# Minibinder design against a putative LAGLIDADG homing endonuclease

The target was a putative LAGLIDADG homing endonuclease from Ignatiaceae, possibly just one domain of it.

Target sequence: MARAIPWEVYSVKTLVNSLILTDPLALAVWYLDDGTKRSDTESCRIATQSFSKEEHELLQNCFKQNFNISVQIEDWGRTKDGSISYSLAILSRGGNFKKFRDVIYDIVNAEVPSMLYKL

Starting binder: MTEEERKELLRLRLKIAVRTGEPKKLFIGLLDRLLKAGEEDDPEAIRAMFEENREAMEEMAERDPEFGEILRRGDPDDPVETLRRLFEFYAAQ

In silico complex, binder last:
Amino acid sequence: MARAIPWEVYSVKTLVNSLILTDPLALAVWYLDDGTKRSDTESCRIATQSFSKEEHELLQNCFKQNFNISVQIEDWGRTKDGSISYSLAILSRGGNFKKFRDVIYDIVNAEVPSMLYKL
Amino acid sequence: MTEEERKELLRLRLKIAVRTGEPKKLFIGLLDRLLKAGEEDDPEAIRAMFEENREAMEEMAERDPEFGEILRRGDPDDPVETLRRLFEFYAAQ
Repeated sequence: MARAIPWEVYSVKTLVNSLILTDPLALAVWYLDDGTKRSDTESCRIATQSFSKEEHELLQNCFKQNFNISVQIEDWGRTKDGSISYSLAILSRGGNFKKFRDVIYDIVNAEVPSMLYKL
Repeated sequence: MTEEERKELLRLRLKIAVRTGEPKKLFIGLLDRLLKAGEEDDPEAIRAMFEENREAMEEMAERDPEFGEILRRGDPDDPVETLRRLFEFYAAQ
């Protein structure tokens, strides 16, 4: 299974390098590939079920340190092997979805405005 | 690769991701590998990537004369620039 550029984000080496999570362009690519806007709320999720819990905690820290966005790690149920899977949610509480949208809005509007429905 | 080159490839990646059609998977795969090779500072991987996918690109050139022109006029000593021009052409479709 081929993954987009963000697949490198969840390796420890990639996260330490942090170029992807400090770059709004890379964040936009990741969100457009794996993100989902909730239709009747100011919130979204990013499909991160392939990441370990520790990798989610690193991503959560990167969102806070690099963009001042507090993201939530949600229990997404069990995989076939019985382990817990997780996803990232960015909620309206604390203005976090608005902060997220503001980080990537101009990029999406300039490069791929047909995808603005995801924001 | 330079930071500006990386950002331009990411902008192309955004434009290609919203496209439909058969060649999208090829171009996204090539672009993601190019970004990875550049991030890891591995120029041999870049050259190998171009050669491994030459046949697929030549098949596309047969179907699209303008794509083929870009491929034929490319500098064989600068395969990254040739790939960039092909990505730009495909993204503009």

Every structure and effect described here was computed, by comparing predicted interfaces, and none was measured.

## Helix 1 and the neighbouring helix 2

The first mutant was A17H+E39R. Binder Ala17, in helix 1, only grazed target Asp33, and Glu39, in helix 2, grazed target Leu19. The pair was predicted to be beneficial, and the mutant replaced the starting design as the reference, the best design so far. In a shifted pose, His17 packed against target Leu32, Asp33 and Met115 and hydrogen-bonded to Asp33. Arg39 only brushed target Thr14 and Ser18, while binder Asp32 gained contact with target Pro6. Histidine offers both a flat packing face and polar nitrogens, which probably suited this mixed patch, although neither edit was tested alone.

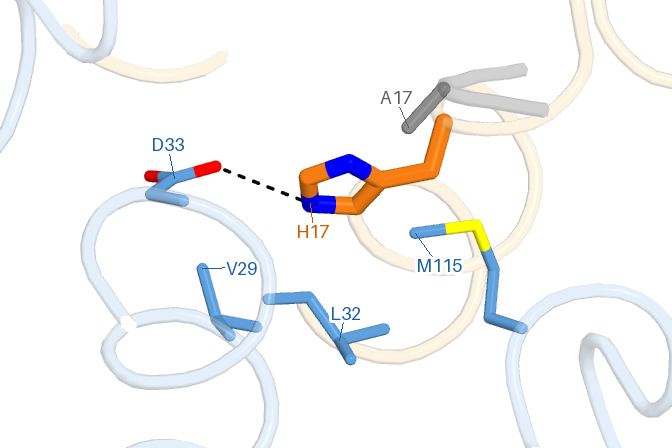
A17H with target Val29, Leu32, Asp33 and Met115; in all close-ups the old side chain is gray, the new one orange and the target blue. Throughout, dashed lines are the polar contacts of just the one model drawn; the text goes by what most predictions agree on, which may be fewer bonds.

L10G+K15R changed two helix 1 residues. Leu10 had rested on target Leu25, and Lys15 had packed against target Glu111 and Val112, forming a salt bridge with the glutamate. Predicted binding was much weaker, with no reliable placement of the binder. Arginine keeps the charge, so glycine was the likelier culprit: it removes a hydrophobic side chain and tends to destabilize helices.

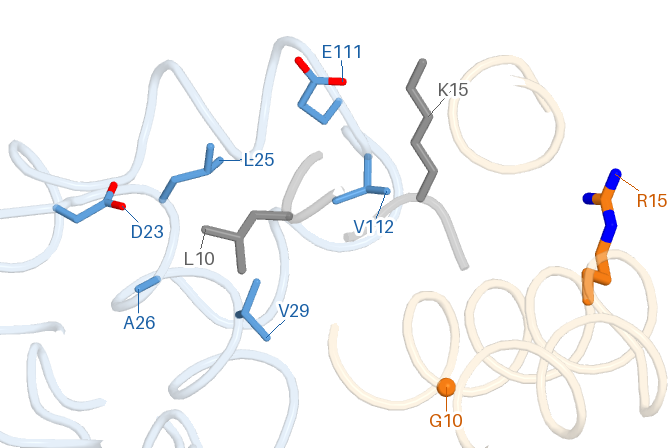
L10G+K15R, laid onto the reference pose, with target Asp23, Leu25, Ala26, Val29, Glu111 and Val112.

E22A+K24R+L31I+E40D altered helix 2 residues that had no consistent contact with the target. Predicted binding was stronger, and this mutant became the reference. The new residues also stayed off the target, but binder Leu10 gained target Val29, and binder Leu14 exchanged target Leu32 for Val112. The edits may have adjusted how helix 2 supported helix 1, though none could be credited individually.

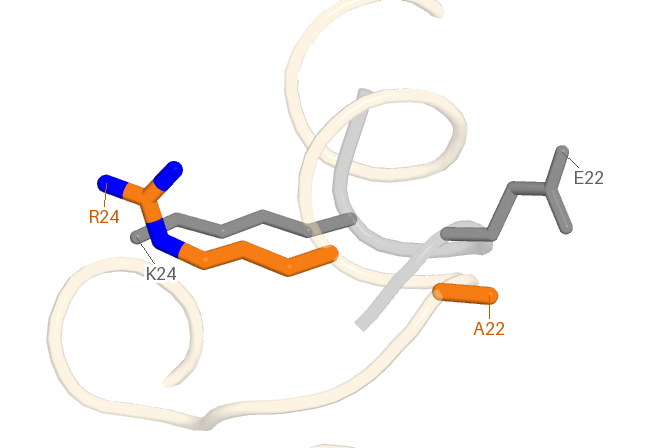
E22A and K24R, with no target residue near enough to draw.

R19K affected the loop after helix 1, where Arg19 made no lasting target contact. The edit was predicted to be beneficial and joined the reference. Lys19 made no such contact either; binder Leu14 regained target Leu32, while binder Leu10 lost target Val29. These small rearrangements did not clearly explain the gain.

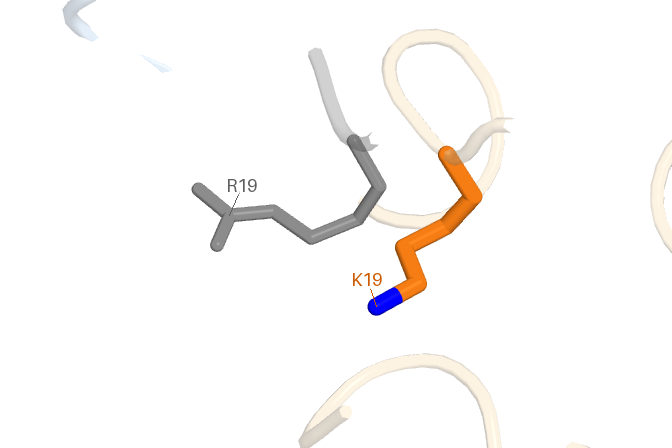
R19K, with no target residue within drawing range.

## Polar side chains facing the target

In R6T+H17N, both edits lay in helix 1. Arg6 had formed a salt bridge with target Asp23. His17 had packed on target Leu32 and Met115 and hydrogen-bonded to Asp33 and the Leu32 backbone. The combination was predicted to be deleterious and was not kept. The pose moved, Thr6 merely brushed target Leu19, and Asn17 retained only the Asp33 hydrogen bond. Binder Leu14 lost target Ala28 and Leu32, although Leu10 regained target Val29. The missing charge and the missing ring could each have contributed.

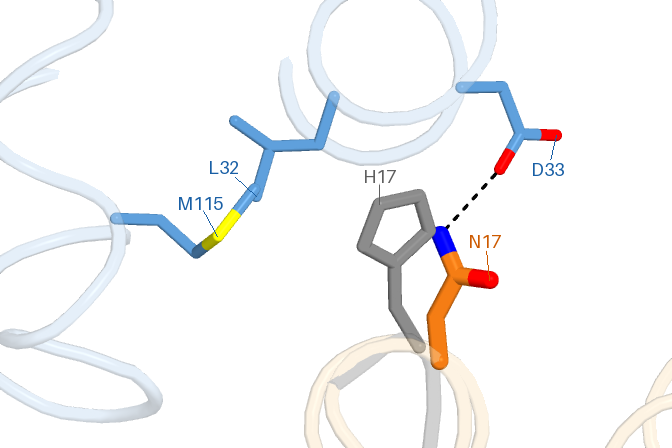
H17N beside target Leu32, Asp33 and Met115.

R13H replaced a helix 1 arginine that lay against target Val29 and formed a salt bridge with Asp33. On its own, this edit was predicted to be strongly deleterious. The binder could no longer be placed with confidence. Histidine is shorter and mostly uncharged at neutral pH, so it probably could not reproduce arginine's pairing with the aspartate.

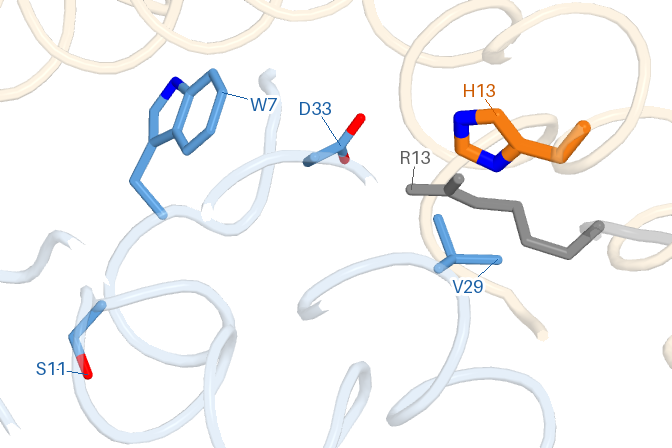
R13H with target Trp7, Ser11, Val29 and Asp33.

R11N+K36M involved both helices. Arg11 had packed against target Leu25 and Glu111 and paired with the latter's charge, while Lys36 in helix 2 had leaned on target Tyr10. The mutant had much weaker predicted binding. In the altered pose, Asn11 only grazed its former partners and Met36 grazed target Tyr10 and Thr14. Binder Lys7 also lost its salt bridge to target Asp23 and its packing on Leu25. Asparagine was probably too short and lacked the needed charge, but the share due to Met36 was unknown.

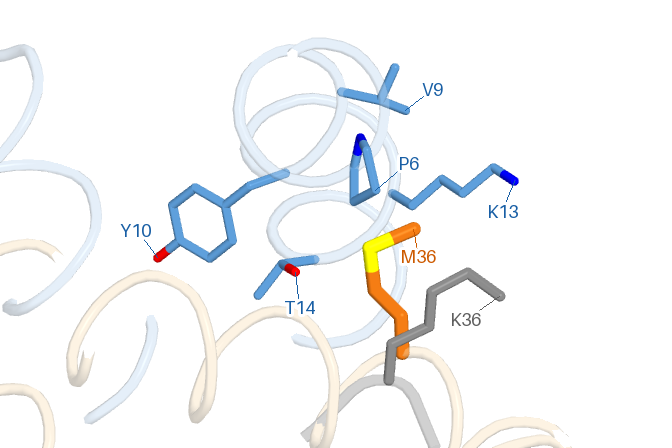
K36M among target Pro6, Val9, Tyr10, Lys13 and Thr14.

R13K+R39Y exchanged the arginine on target Val29 and Asp33, along with the helix 2 arginine that brushed target Thr14. Predicted binding fell sharply. Yet Lys13 kept both the packing and the salt bridge. Tyr39 had no stable contact, binder Arg11 lost its packing on target Glu111, and binder Leu10 gained target Val29. These changes hardly explained so large a loss. Arginine's broader hydrogen-bonding group may have mattered at position 13, or the cost may have come from position 39.

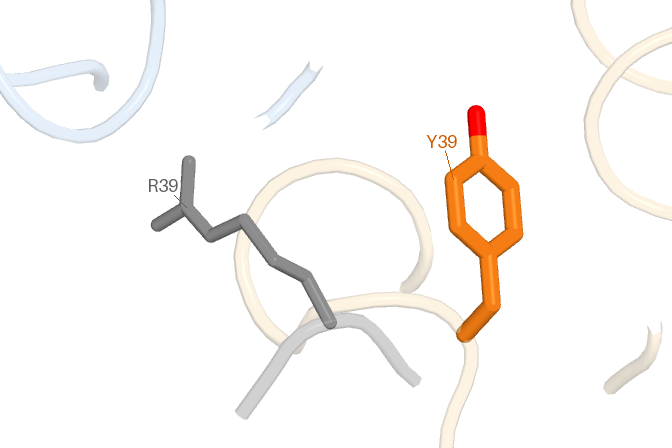
R39Y, with the reference binder laid onto the new pose and no target residue close enough to draw.

## Helix 1 and the scaffold around it

K7R+L10Y+R13L+V18I ran along helix 1. Lys7 had contacted target Asp23 and Leu25, Leu10 target Leu25 and Ala26, Arg13 target Val29 and Asp33, and Val18 target Val112 and Met115. Together the edits were predicted to be highly deleterious. No dependable pose emerged. Leucine could not pair with target Asp33, and tyrosine may have crowded position 10, but these effects could not be separated.

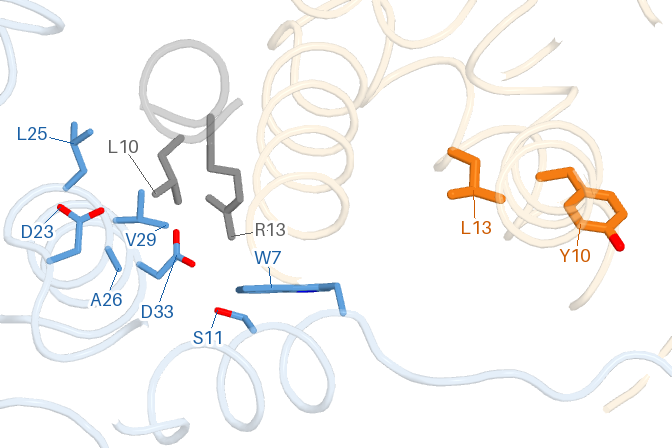
L10Y and R13L, laid onto the reference pose, with target Trp7, Ser11, Asp23, Leu25, Ala26, Val29 and Asp33.

L9M+H17A+I70A+Y90L removed the histidine that engaged target Leu32, Asp33 and Met115. It also changed residues in helices 1, 4 and 5 that had no regular target contact. Predicted binding was far weaker, and the pose was uncertain. Alanine gave up the histidine's hydrogen bonds, but the starting design had docked with Ala17, so the other edits may also have disturbed the binder's own packing.

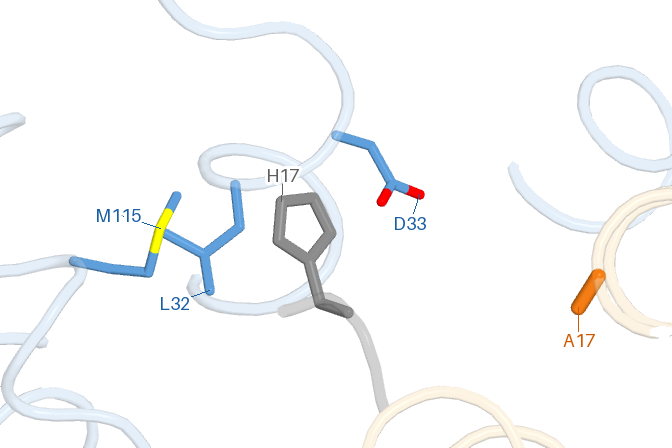
H17A, laid onto the reference pose, near target Leu32, Asp33 and Met115.

R11K preserved the positive charge of the residue that packed on target Leu25 and formed a salt bridge with Glu111. The edit was predicted to be strongly deleterious. Lys11 still packed against both residues, but the salt bridge was gone. As with Asn11, the shorter side chain apparently could not replace arginine's guanidinium group. Matching the charge was not enough here.

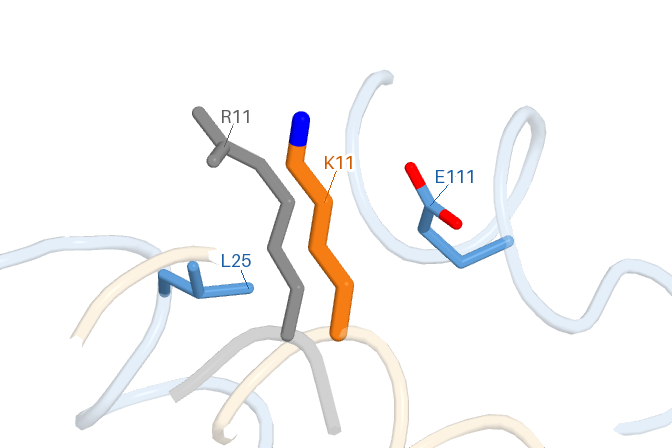
R11K with target Leu25 and Glu111.

K7R+R13I changed the lysine paired with target Asp23 and the arginine paired with target Asp33. A large drop in predicted binding followed, and no convincing pose was found. Isoleucine might suit target Val29 but offers nothing to an aspartate. This agreed with R13H, although a cost from Arg7 could not be excluded.

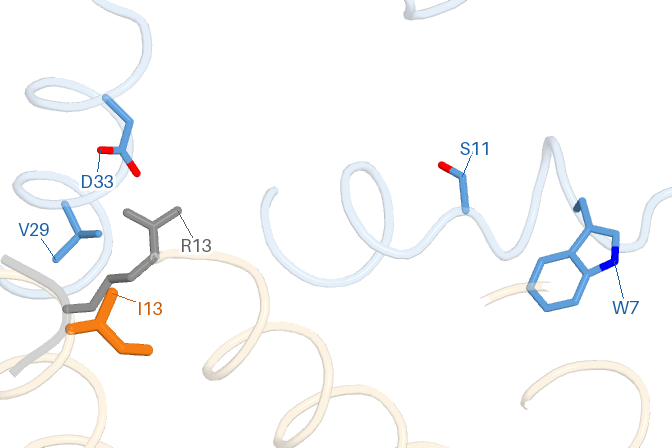
R13I near target Trp7, Ser11, Val29 and Asp33.

R33V lay in helix 2, where binder Arg33 had no persistent target contact. For this mutant, predicted binding was much weaker. Val33 made no steady contact either, but the pose shifted and binder Val18 lost target Met115. The cause was presumably indirect: valine favors helices less than arginine does, and the edit also removed a positive charge.

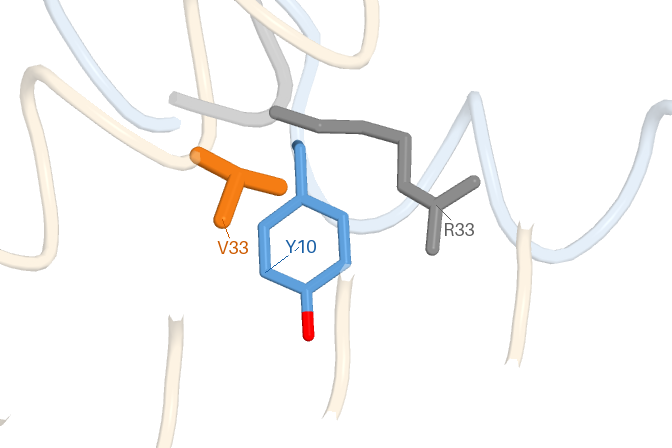
R33V with target Tyr10.

R13Y+H17A+I28L+G29L replaced both binder residues that bonded to target Asp33. In helix 2, Ile28 had stayed off the target and Gly29 had just brushed target Trp7. The set was predicted to be severely deleterious and gave no trustworthy pose. Loss of the Asp33 partners was a plausible reason, and leucine may also have been too bulky for the glycine's place.

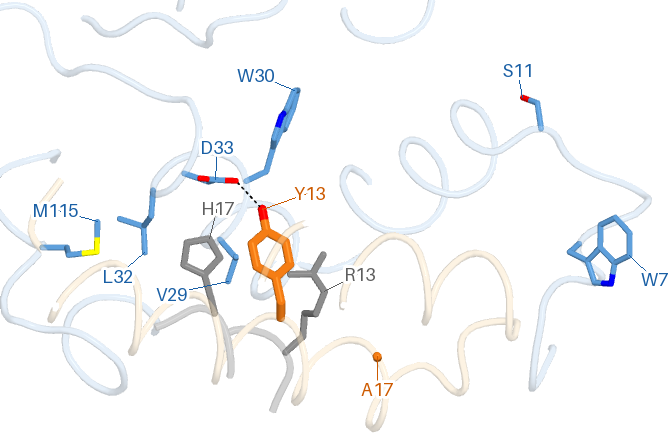
R13Y and H17A with target Trp7, Ser11, Val29, Trp30, Leu32, Asp33 and Met115.

R13Y+V18I left His17 in place, changing the arginine on target Val29 and Asp33 and the valine on target Val112 and Met115. Predicted binding was far weaker than for the reference, and the binder's placement was unresolved. Like the other uncharged residues tried at position 13, tyrosine could not form the salt bridge. The effect of Ile18 was never isolated.

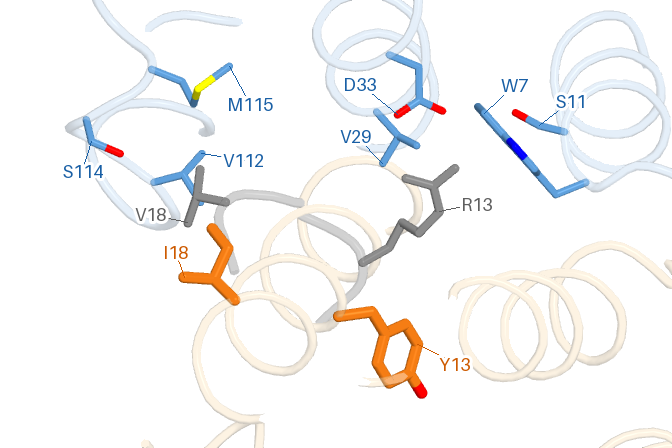
R13Y+V18I, laid onto the reference pose, with target Trp7, Ser11, Val29, Asp33, Val112, Ser114 and Met115.

R6Y+R39S removed the arginine paired with target Asp23 and the one grazing target Thr14. The pair was predicted to be strongly deleterious. Neither new residue held a target contact, and the binder shifted. Binder Lys15 gained target Val112, and binder Glu3 left the like-charged target Asp23. Binder Asp32 gained a backbone hydrogen bond with target Tyr10 but also approached target Asp33. That repulsion and the lost salt bridge probably outweighed the gains.

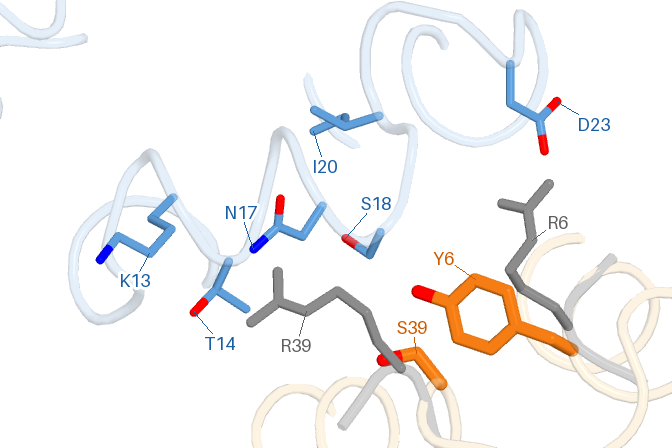
R6Y+R39S with target Lys13, Thr14, Asn17, Ser18, Ile20 and Asp23.

## The leucines of helix 1

L10K put a charge where leucine had packed on target Leu25 and Ala26. Predicted binding weakened greatly. Lys10 touched target Trp7 and Leu25 and formed a salt bridge with Asp23, but binder Arg6 lost its own bridge to that aspartate, and binder Leu14 lost target Leu32. The new ion pair thus seemed only to replace an existing one, at the expense of hydrophobic fit.

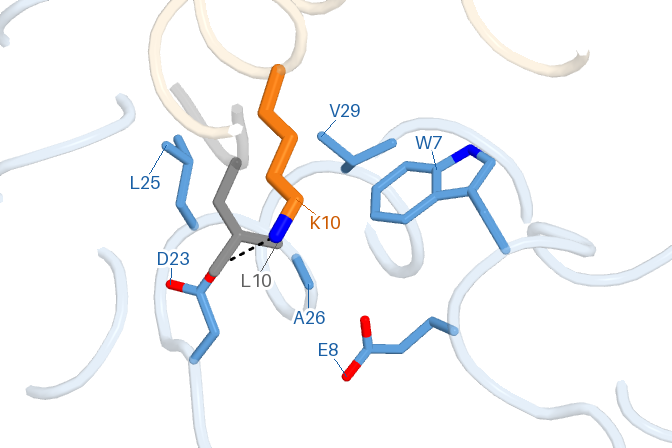
L10K with target Trp7, Glu8, Asp23, Leu25, Ala26 and Val29.

L14A shortened the leucine nestled among target Ala28, Val29, Leu32, Glu111 and Val112. This edit was predicted to be highly deleterious. Ala14 only skimmed the patch, and the pose changed. Binder Lys7 lost its salt bridge to target Asp23, and binder His17 lost target Met115. Leu14 probably acted as an anchor that kept the surrounding contacts aligned.

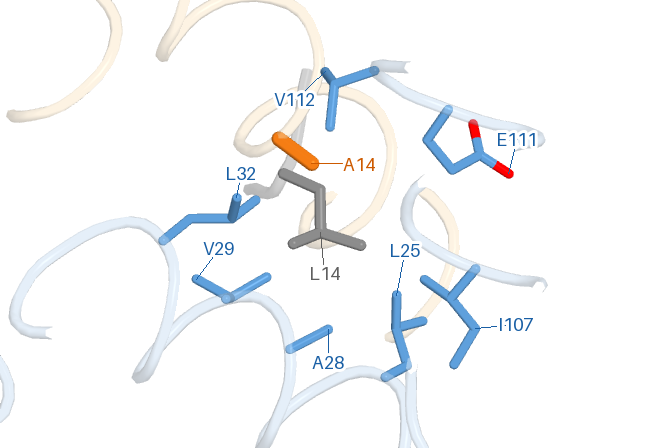
L14A with target Leu25, Ala28, Val29, Leu32, Ile107, Glu111 and Val112.

L10F offered target Leu25 and Ala26 a larger hydrophobic partner than Leu10. The result was much weaker predicted binding. In a displaced pose, Phe10 made no steady target contact, binder Arg6 lost target Asp23, and binder Leu14 lost target Leu32 and Val112. Taken with the glycine, tyrosine and lysine mutants, this suggested that the site needed leucine's size and shape as well as its hydrophobicity.

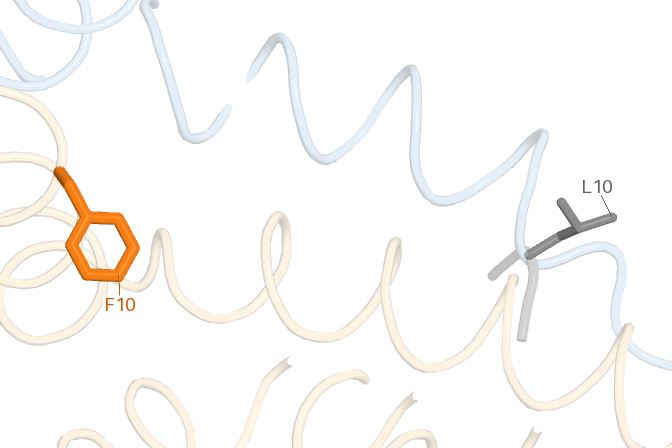
L10F, with the reference binder laid onto the new pose and no target residue near enough to draw.

## What the target wants from a binder

The best design overall was the reference established by R19K, carrying A17H+R19K+E22A+K24R+L31I+E39R+E40D. Its interface was modelled with confidence, and its predicted binding was far stronger than that of the starting design.

Final binder: MTEEERKELLRLRLKIHVKTGAPRKLFIGLIDRLLKAGRDDDPEAIRAMFEENREAMEEMAERDPEFGEILRRGDPDDPVETLRRLFEFYAAQ

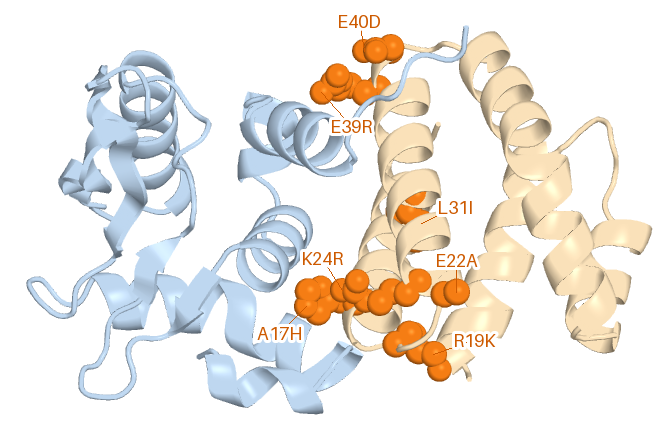
The final complex, with the target pale blue, the binder pale orange and side chains that differ from the start as orange spheres.

The predictions favored a helix that laid aliphatic side chains along the target's hydrophobic strip. Binder Leu10 covered target Leu25 and Ala26, Leu14 filled the patch around target Ala28, Val29, Leu32 and Val112, and Val18 met target Val112 and Met115.

Around that strip, they favored positive partners for the target's acidic residues: binder Arg6 and Lys7 for Asp23, Arg11 and Lys15 for Glu111, and Arg13 for Asp33. Binder His17 combined packing with hydrogen bonding near target Leu32 and Asp33, and Lys36 in helix 2 rested on target Tyr10. Single edits supported Leu10, Arg11, Arg13 and Leu14 most directly; evidence for the others came from contacts and combined edits.

The predictions argued against shrinking Leu14, putting charged or aromatic residues at position 10, and replacing Arg11 or Arg13, with even lysine disfavored at position 11. They also favored keeping binder Arg33, although it made no steady target contact.